# Fitting an antibody to an acyl carrier protein

How can a binder cover a surface where oily side chains sit beside carboxylates? Burying the former is favorable, but stripping water from the latter costs energy unless new partners replace it. That is the problem posed by our target, an acyl carrier protein from Myxococcota.

Target: MNREQIYNDVRTMMTETFELEPERVTLEARLYEDLELDSIDALDMVVKLQELIHRRVEERELRALRTVSDVVEMVAGTFARPAE

Starting antibody Fv: VH: QVQLPESGPRLVKPSETLSLTCSVSGESISASRNLWTWIRQHPGKGLEWIGNILYVGLPFYSPSLKTRLTISIDTSKNQFYLRLNSATAADTAVYYCARAQVSYRPGGPRLIRMDVWGQGTTVTVSS VL: DIVMTQSPLSLPVTPGEPASISCRSSQSLLSRNGKNYLDWYLQKPGQSPQLLIYLGSNLASGVPDRFSGSGSGTYFTLKISRVEAEDVGVYYCMQHRGLHYTFGQGTKVEIK

This is the structural model for those sequences.
Amino acid sequence: MNREQIYNDVRTMMTETFELEPERVTLEARLYEDLELDSIDALDMVVKLQELIHRRVEERELRALRTVSDVVEMVAGTFARPAE
Amino acid sequence: QVQLPESGPRLVKPSETLSLTCSVSGESISASRNLWTWIRQHPGKGLEWIGNILYVGLPFYSPSLKTRLTISIDTSKNQFYLRLNSATAADTAVYYCARAQVSYRPGGPRLIRMDVWGQGTTVTVSS
Amino acid sequence: DIVMTQSPLSLPVTPGEPASISCRSSQSLLSRNGKNYLDWYLQKPGQSPQLLIYLGSNLASGVPDRFSGSGSGTYFTLKISRVEAEDVGVYYCMQHRGLHYTFGQGTKVEIK
Repeated sequence: MNREQIYNDVRTMMTETFELEPERVTLEARLYEDLELDSIDALDMVVKLQELIHRRVEERELRALRTVSDVVEMVAGTFARPAE
Repeated sequence: QVQLPESGPRLVKPSETLSLTCSVSGESISASRNLWTWIRQHPGKGLEWIGNILYVGLPFYSPSLKTRLTISIDTSKNQFYLRLNSATAADTAVYYCARAQVSYRPGGPRLIRMDVWGQGTTVTVSS
Repeated sequence: DIVMTQSPLSLPVTPGEPASISCRSSQSLLSRNGKNYLDWYLQKPGQSPQLLIYLGSNLASGVPDRFSGSGSGTYFTLKISRVEAEDVGVYYCMQHRGLHYTFGQGTKVEIK
């Protein structure tokens, strides 16, 4: 999967899960300050991310997630292609 | 059943760190549907939410306390913790830990229930 | 933060009579799915708080049906149709719509 596909998938997940207008879910949008996700939303995001990447998300990874772009990069790291 | 005893020093000197432990028994603290919560009640006053923490270690803090506050979790000990730096007399309160049980379904209502509370521990900040 | 304001702060009651407590929020608590993220708690003397009503109007398990909640948006009401002696204590509204949860100041209900 390329990053554009991953971004579209992440945006779809966020709009459906958190009742967000799709146009608010930009790569630059800050998860807590702009999208206003609270602790309940964060808990659900952790569950959904773990389902998507098929592993546990570590505390340091969660703390590094500040923007939608950060979420896309974390997912992309799981599906990165080794052929370069 | 599920119990949440609070423990820690009951007297804290000004400028020192207020430090409390909530020991969870009767269920695993790693349950993914819970927010492990600290709440306090000042003498003769109402309830104040301090913050909570997800089982994976991500905390959320009250803005008024955020700069002095650390909430942490140790899943191996089945415990979560409150640290409040630079204590003042204004931090004198009864401190409760609580389980906030969350039910969340896509497209459904978001439900949060603080249905299990500790007995509360009084912390006095005084010289 | 969303400020929660309760009225009255003290409510003396006579057993068998109705009682009503209001709660106002500084911002709407109504979500896009039509639910109000407003709960009511009772703290009886010497006890930890207990949940009475969730999402504005739903009775928690084990709560008698003399309790009811209503309201939407920024104004909410808890009603007790016939007050009983065990209903004394401090009633709190709490919001969980915002990033940080906040309680009202509490309404002390006591037998006069």

Numbering runs sequentially along each chain. Every structure and outcome here is a computed prediction, not a laboratory measurement. Each mutant is made from and compared with the baseline, the best design so far.

## Around the antibody's binding loops

Q: Would heavy-chain L54→W with light-chain R32→K help or hurt the interaction?

A: Hurt, the prediction says. The edits enlarge a CDR-H2 side chain and keep a positive charge in CDR-L1. Neither this mutant nor the starting design can be placed reliably on the target, so contacts offer no explanation.

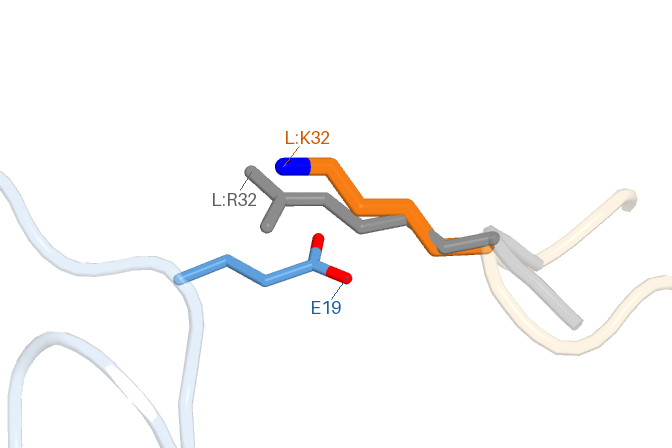
Light-chain R32→K near target E19, with the old binder overlaid on the new pose; the old side chain is gray, the new one orange and the target's residues blue. Only one of the repeated predictions is pictured each time, with dashes for its possible hydrogen bonds; only those that persist from model to model count as bonds in the text.

Q: If the baseline acquires heavy-chain N34→M and P59→F, which way does binding move?

A: Downward, in the model. Extra hydrophobic bulk in CDR-H1 and CDR-H2 leaves the docking uncertain, and the starting design remains the baseline.

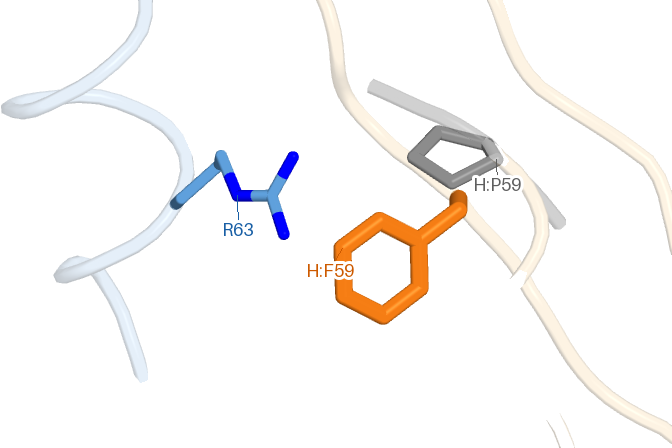
Heavy-chain P59→F with target R63.

Q: Do heavy-chain G108→P and light-chain L99→T damage the interface?

A: No, predicted binding benefits, and both edits carry forward. A defined pose appears, with light-chain T99 in CDR-L3 resting against target Y32 and D38. Small, polar threonine may suit this acidic loop better than leucine. Heavy-chain P108 makes no lasting contact but could stiffen CDR-H3. Either edit might be responsible.

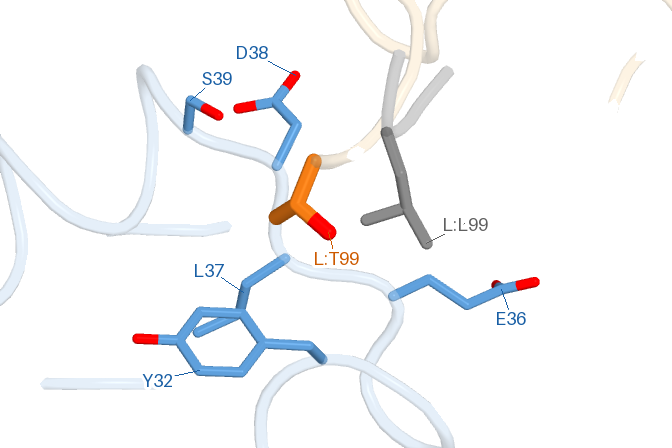
Light-chain L99→T with target Y32, E36, L37, D38 and S39.

Q: Do heavy-chain P59→A and light-chain N33→K bring stronger binding?

A: No, modelled binding roughly matches the baseline, which stays. Light-chain K33 forms a salt bridge to target D41 where asparagine had no regular partner, and light-chain R32 meets target L20. However, target R63 loses its contact with heavy-chain position 59 and its backbone hydrogen bonds with heavy-chain G57 and I71. Gains and losses may cancel.

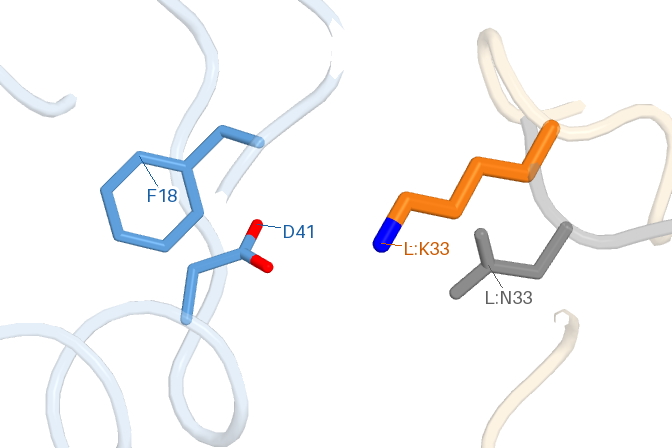
Light-chain N33→K with target F18 and D41.

## The heavy-chain face

Q: Are heavy-chain G57→A, Y61→F and Y104→W tolerated without loss of affinity?

A: No, predicted affinity falls sharply, and the pose becomes unreliable. In the baseline, heavy-chain G57 hydrogen-bonds through its backbone to target R63, which heavy-chain Y61 grazes. Heavy-chain Y104 skims target I40, L43 and D44. Glycine may permit a loop shape that alanine resists, though its role is not isolated.

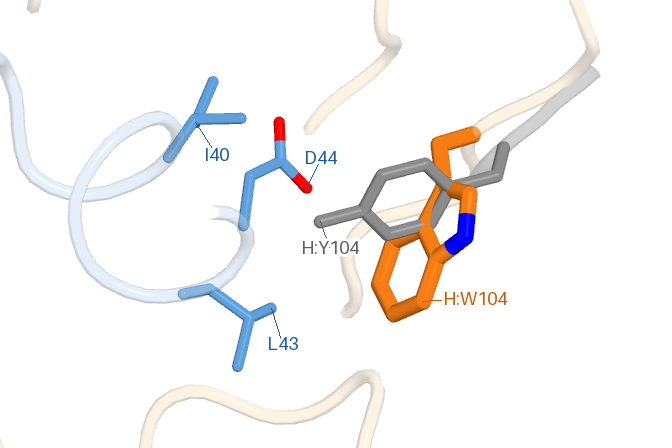
Heavy-chain Y104→W, overlaid on the earlier pose, with target I40, L43 and D44.

Q: Do heavy-chain I53→D and F60→L tend to improve or spoil binding?

A: They are predicted to spoil it badly, leaving no dependable pose. Heavy-chain F60 lies against target Y32, S39 and A42, a surface leucine may cover poorly. Heavy-chain I53 only brushes target R63, so aspartate there might instead disturb the antibody's own packing.

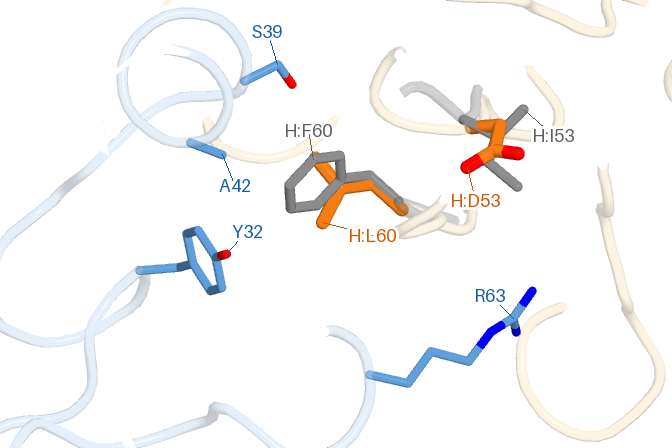
Heavy-chain F60→L and I53→D, overlaid on the earlier pose, with target Y32, S39, A42 and R63.

Q: Would heavy-chain I53→L, L58→M and Y104→Q help or hurt?

A: Hurt, and greatly, in the model, which no longer settles on a placement. Heavy-chain L58 sits against target L62 in the baseline, while the other edited positions make only glancing contact. Flexible methionine may fit there less well than branched leucine, but the cause is unresolved.

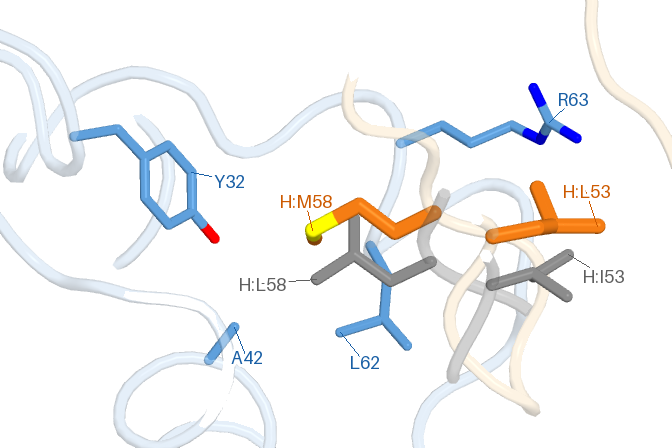
Heavy-chain L58→M and I53→L with target Y32, A42, L62 and R63.

Q: Suppose the baseline gains heavy-chain G57→H, P59→Y and V102→F. Where does binding go?

A: Steeply downward, by prediction, and the docking is again uncertain. Heavy-chain G57 and P59 meet target R63 in the baseline, and heavy-chain V102 meets target I40. Every replacement adds a bulky ring, so crowding is plausible.

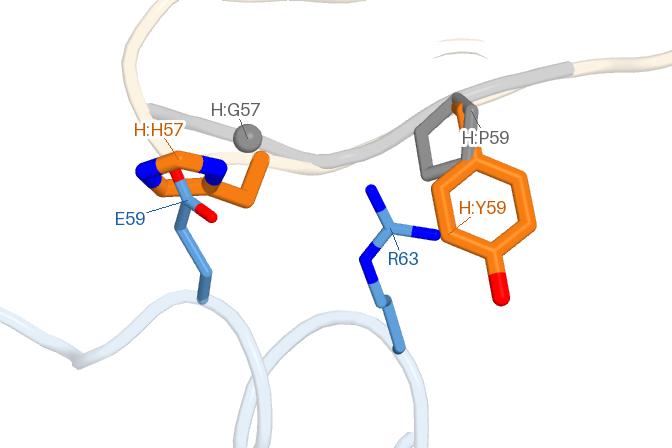
Heavy-chain G57→H and P59→Y, overlaid on the earlier pose, with target E59 and R63.

## Charges around the target helix

Q: Do heavy-chain Y104→R and R110→H, with light-chain N33→K, damage the interface?

A: No, binding is expected to benefit, and this mutant becomes the baseline. Heavy-chain R110 gives up salt bridges to target D38, D41 and D44, and its histidine replacement only grazes target I40. Heavy-chain R104 just brushes target L43. Meanwhile, light-chain K33 bridges target D38 and D41. The light chain seems to take over some charge pairing, which suggests that the lysine's value depends on the edits accompanying it.

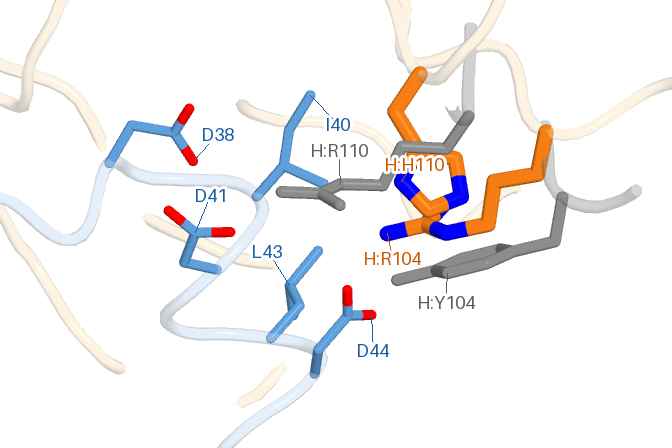
Heavy-chain R110→H and Y104→R with target D38, I40, D41, L43 and D44.

Q: Do heavy-chain V56→K and G57→K strengthen binding?

A: No, computed binding weakens greatly, with no trustworthy pose. Heavy-chain V56 had nestled against target L43 and L62, and heavy-chain G57 had bonded to target R63. Lysines here probably put charge against oily residues and near another positive charge, however acidic the target is overall.

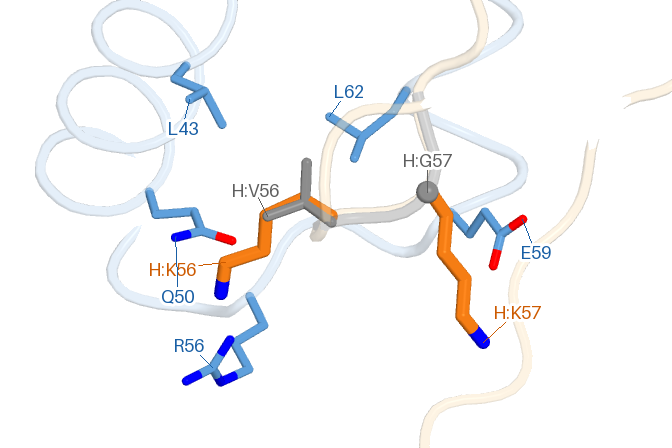
Heavy-chain V56→K and G57→K, overlaid on the earlier pose, with target L43, Q50, R56, E59 and L62.

Q: Are light-chain R32→S and Y101→I tolerated?

A: No, predicted affinity drops. Light-chain R32 had made a salt bridge to target D41 and a hydrogen bond to the backbone of target F18; short, neutral serine makes neither. Light-chain I101 loses tyrosine's faint touch on target S39. Target D38 also trades its bridge with light-chain K33 for a hydrogen bond and packing with heavy-chain H110, apparently too little compensation.

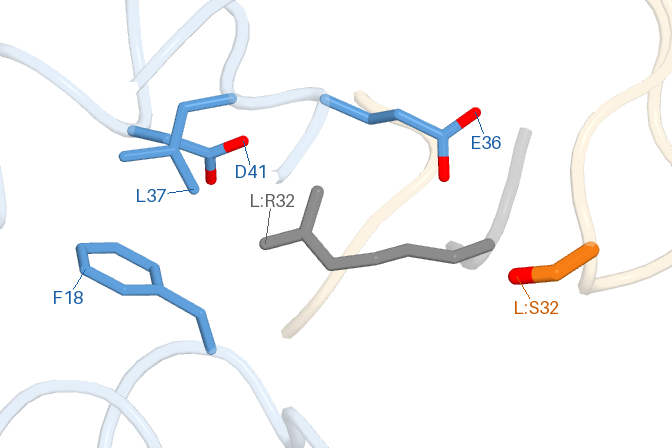
Light-chain R32→S with target F18, E36, L37 and D41.

## The hydrophobic patch and its rim

Q: Do heavy-chain L35→M and V102→I improve or spoil binding?

A: They improve it in the model, and both are kept. Heavy-chain position 35, in CDR-H1, shifts its contact from target S39 to I40. Heavy-chain I102 stays against target I40 with one more carbon than valine. Together they may enclose that side chain more snugly.

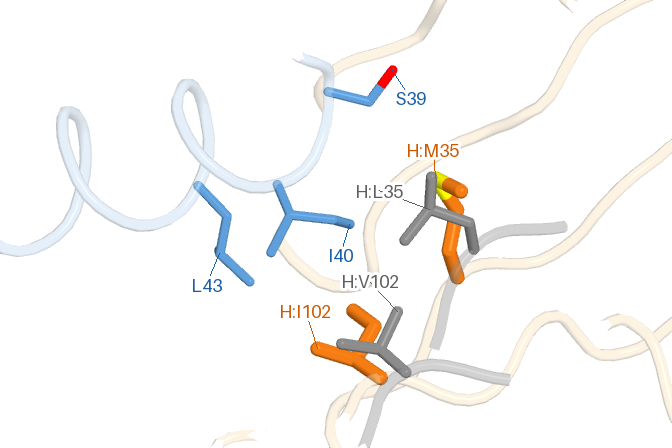
Heavy-chain L35→M and V102→I with target S39, I40 and L43.

Q: Would heavy-chain L54→P and V56→I help or hurt?

A: Hurt, severely, by prediction. Both positions still touch target L43, and heavy-chain I56 adds target V46 and a backbone hydrogen bond to target R56. But the pose shifts: heavy-chain L58 and P59 meet target E59, heavy-chain P59 and Y61 release target R63, and heavy-chain F60 leaves target Y32. Proline may distort CDR-H2.

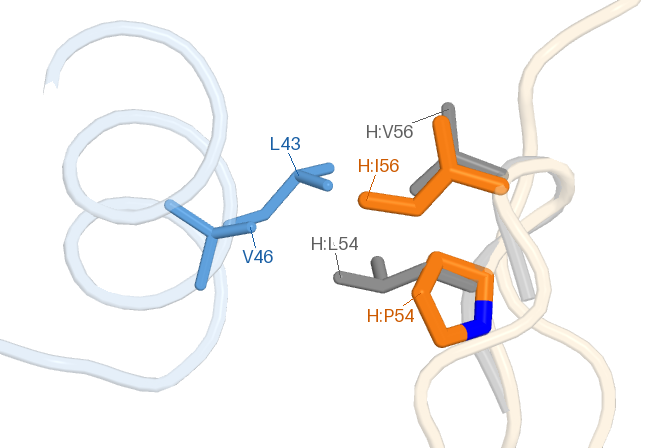
Heavy-chain V56→I and L54→P with target L43 and V46, the old binder overlaid on the new pose.

Q: With heavy-chain F60→L and light-chain G98→K, which way would binding move?

A: Downward, as computed, and into a different pose. Heavy-chain position 60 leaves target Y32 and S39 for E59. Light-chain position 98 loses the backbone hydrogen bonding that glycine made with target S39. Either loss could unseat the antibody.

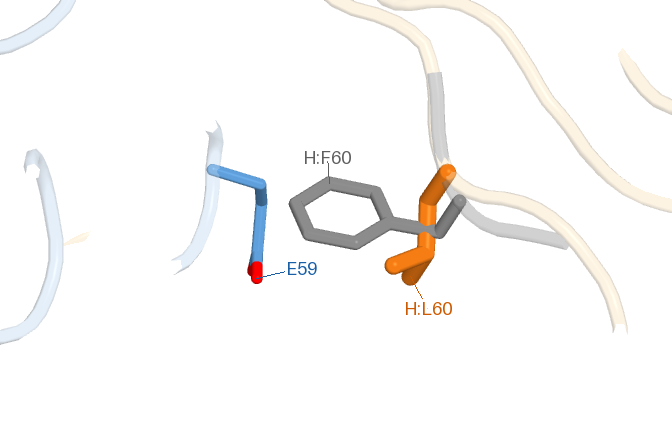
Heavy-chain F60→L with target E59, the old binder overlaid on the new pose.

Q: Do heavy-chain L54→F, P59→A and I112→L damage the interface?

A: No, modelled binding improves, and all three carry forward. Heavy-chain F54 covers target S39, I40 and L43, where leucine reached only the last, and heavy-chain L58 gains target A42. Heavy-chain A59 and L112 make no persistent contact, and target R63 loses its hydrogen bonds to heavy-chain Y61 and I71. Broader coverage of the helix plausibly outweighs those losses.

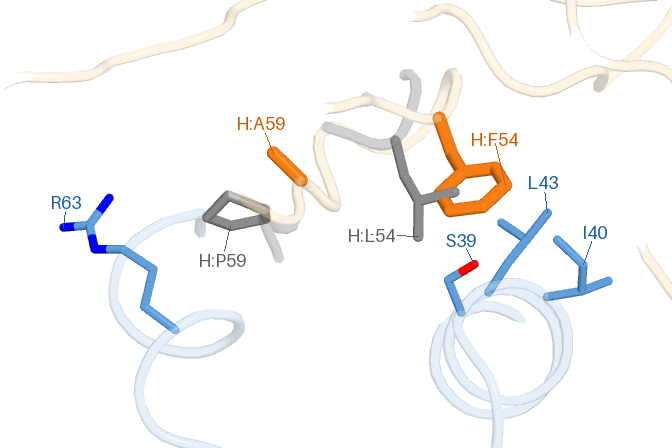
Heavy-chain L54→F and P59→A with target S39, I40, L43 and R63.

Q: Does heavy-chain H110→F, with light-chain Y37→F and G98→P, bring stronger binding?

A: No, predicted binding weakens greatly. Before and after, heavy-chain position 110 grazes target I40, light-chain position 37 grazes target D38, and light-chain position 98 grazes target D38 and S39. These contacts do not explain the drop.

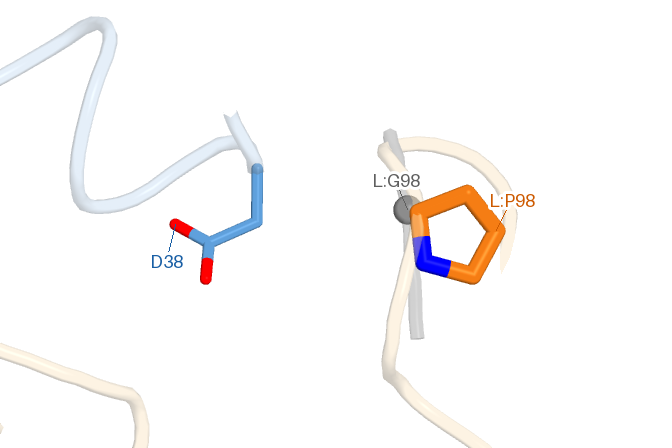
Light-chain G98→P with target D38.

## The whole interface

The best design carries heavy-chain L35→M, L54→F, P59→A, V102→I, Y104→R, G108→P, R110→H and I112→L, with light-chain N33→K and L99→T. It is predicted to bind far better than the start, through a confidently modelled interface.

Final design: VH: QVQLPESGPRLVKPSETLSLTCSVSGESISASRNMWTWIRQHPGKGLEWIGNIFYVGLAFYSPSLKTRLTISIDTSKNQFYLRLNSATAADTAVYYCARAQISRRPGPPHLLRMDVWGQGTTVTVSS VL: DIVMTQSPLSLPVTPGEPASISCRSSQSLLSRKGKNYLDWYLQKPGQSPQLLIYLGSNLASGVPDRFSGSGSGTYFTLKISRVEAEDVGVYYCMQHRGTHYTFGQGTKVEIK

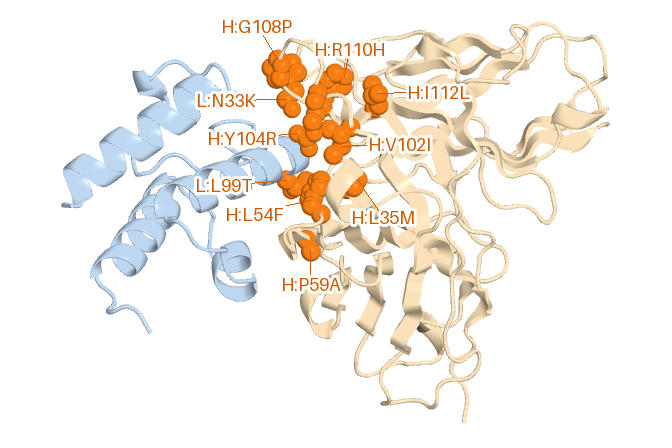
The final complex, with the target pale blue, the binder pale orange and side chains that differ from the start as orange spheres.

What does this target want? The predictions favor hydrophobic cover from the heavy chain. Aromatic heavy-chain F54 and F60 spread over target Y32, S39, I40, A42 and L43. Aliphatic heavy-chain V56 and L58 extend that cover to target V46 and L62, while heavy-chain I102, P109 and L111 surround target I40.

At the acidic edge, they favor long, positive side chains, with light-chain R32 and K33 pairing with target D41, and the lysine also with target D38. Hydroxyl-bearing residues fit alongside: light-chain T99 lies against target Y32, D38 and S39, and light-chain Y101 hydrogen-bonds to that serine.

They disfavor charge against the oily patch, leucine at heavy-chain 60, proline at heavy-chain 54, and replacing heavy-chain G57 or light-chain R32 or G98. Since every mutant combines edits, each of these preferences remains an inference.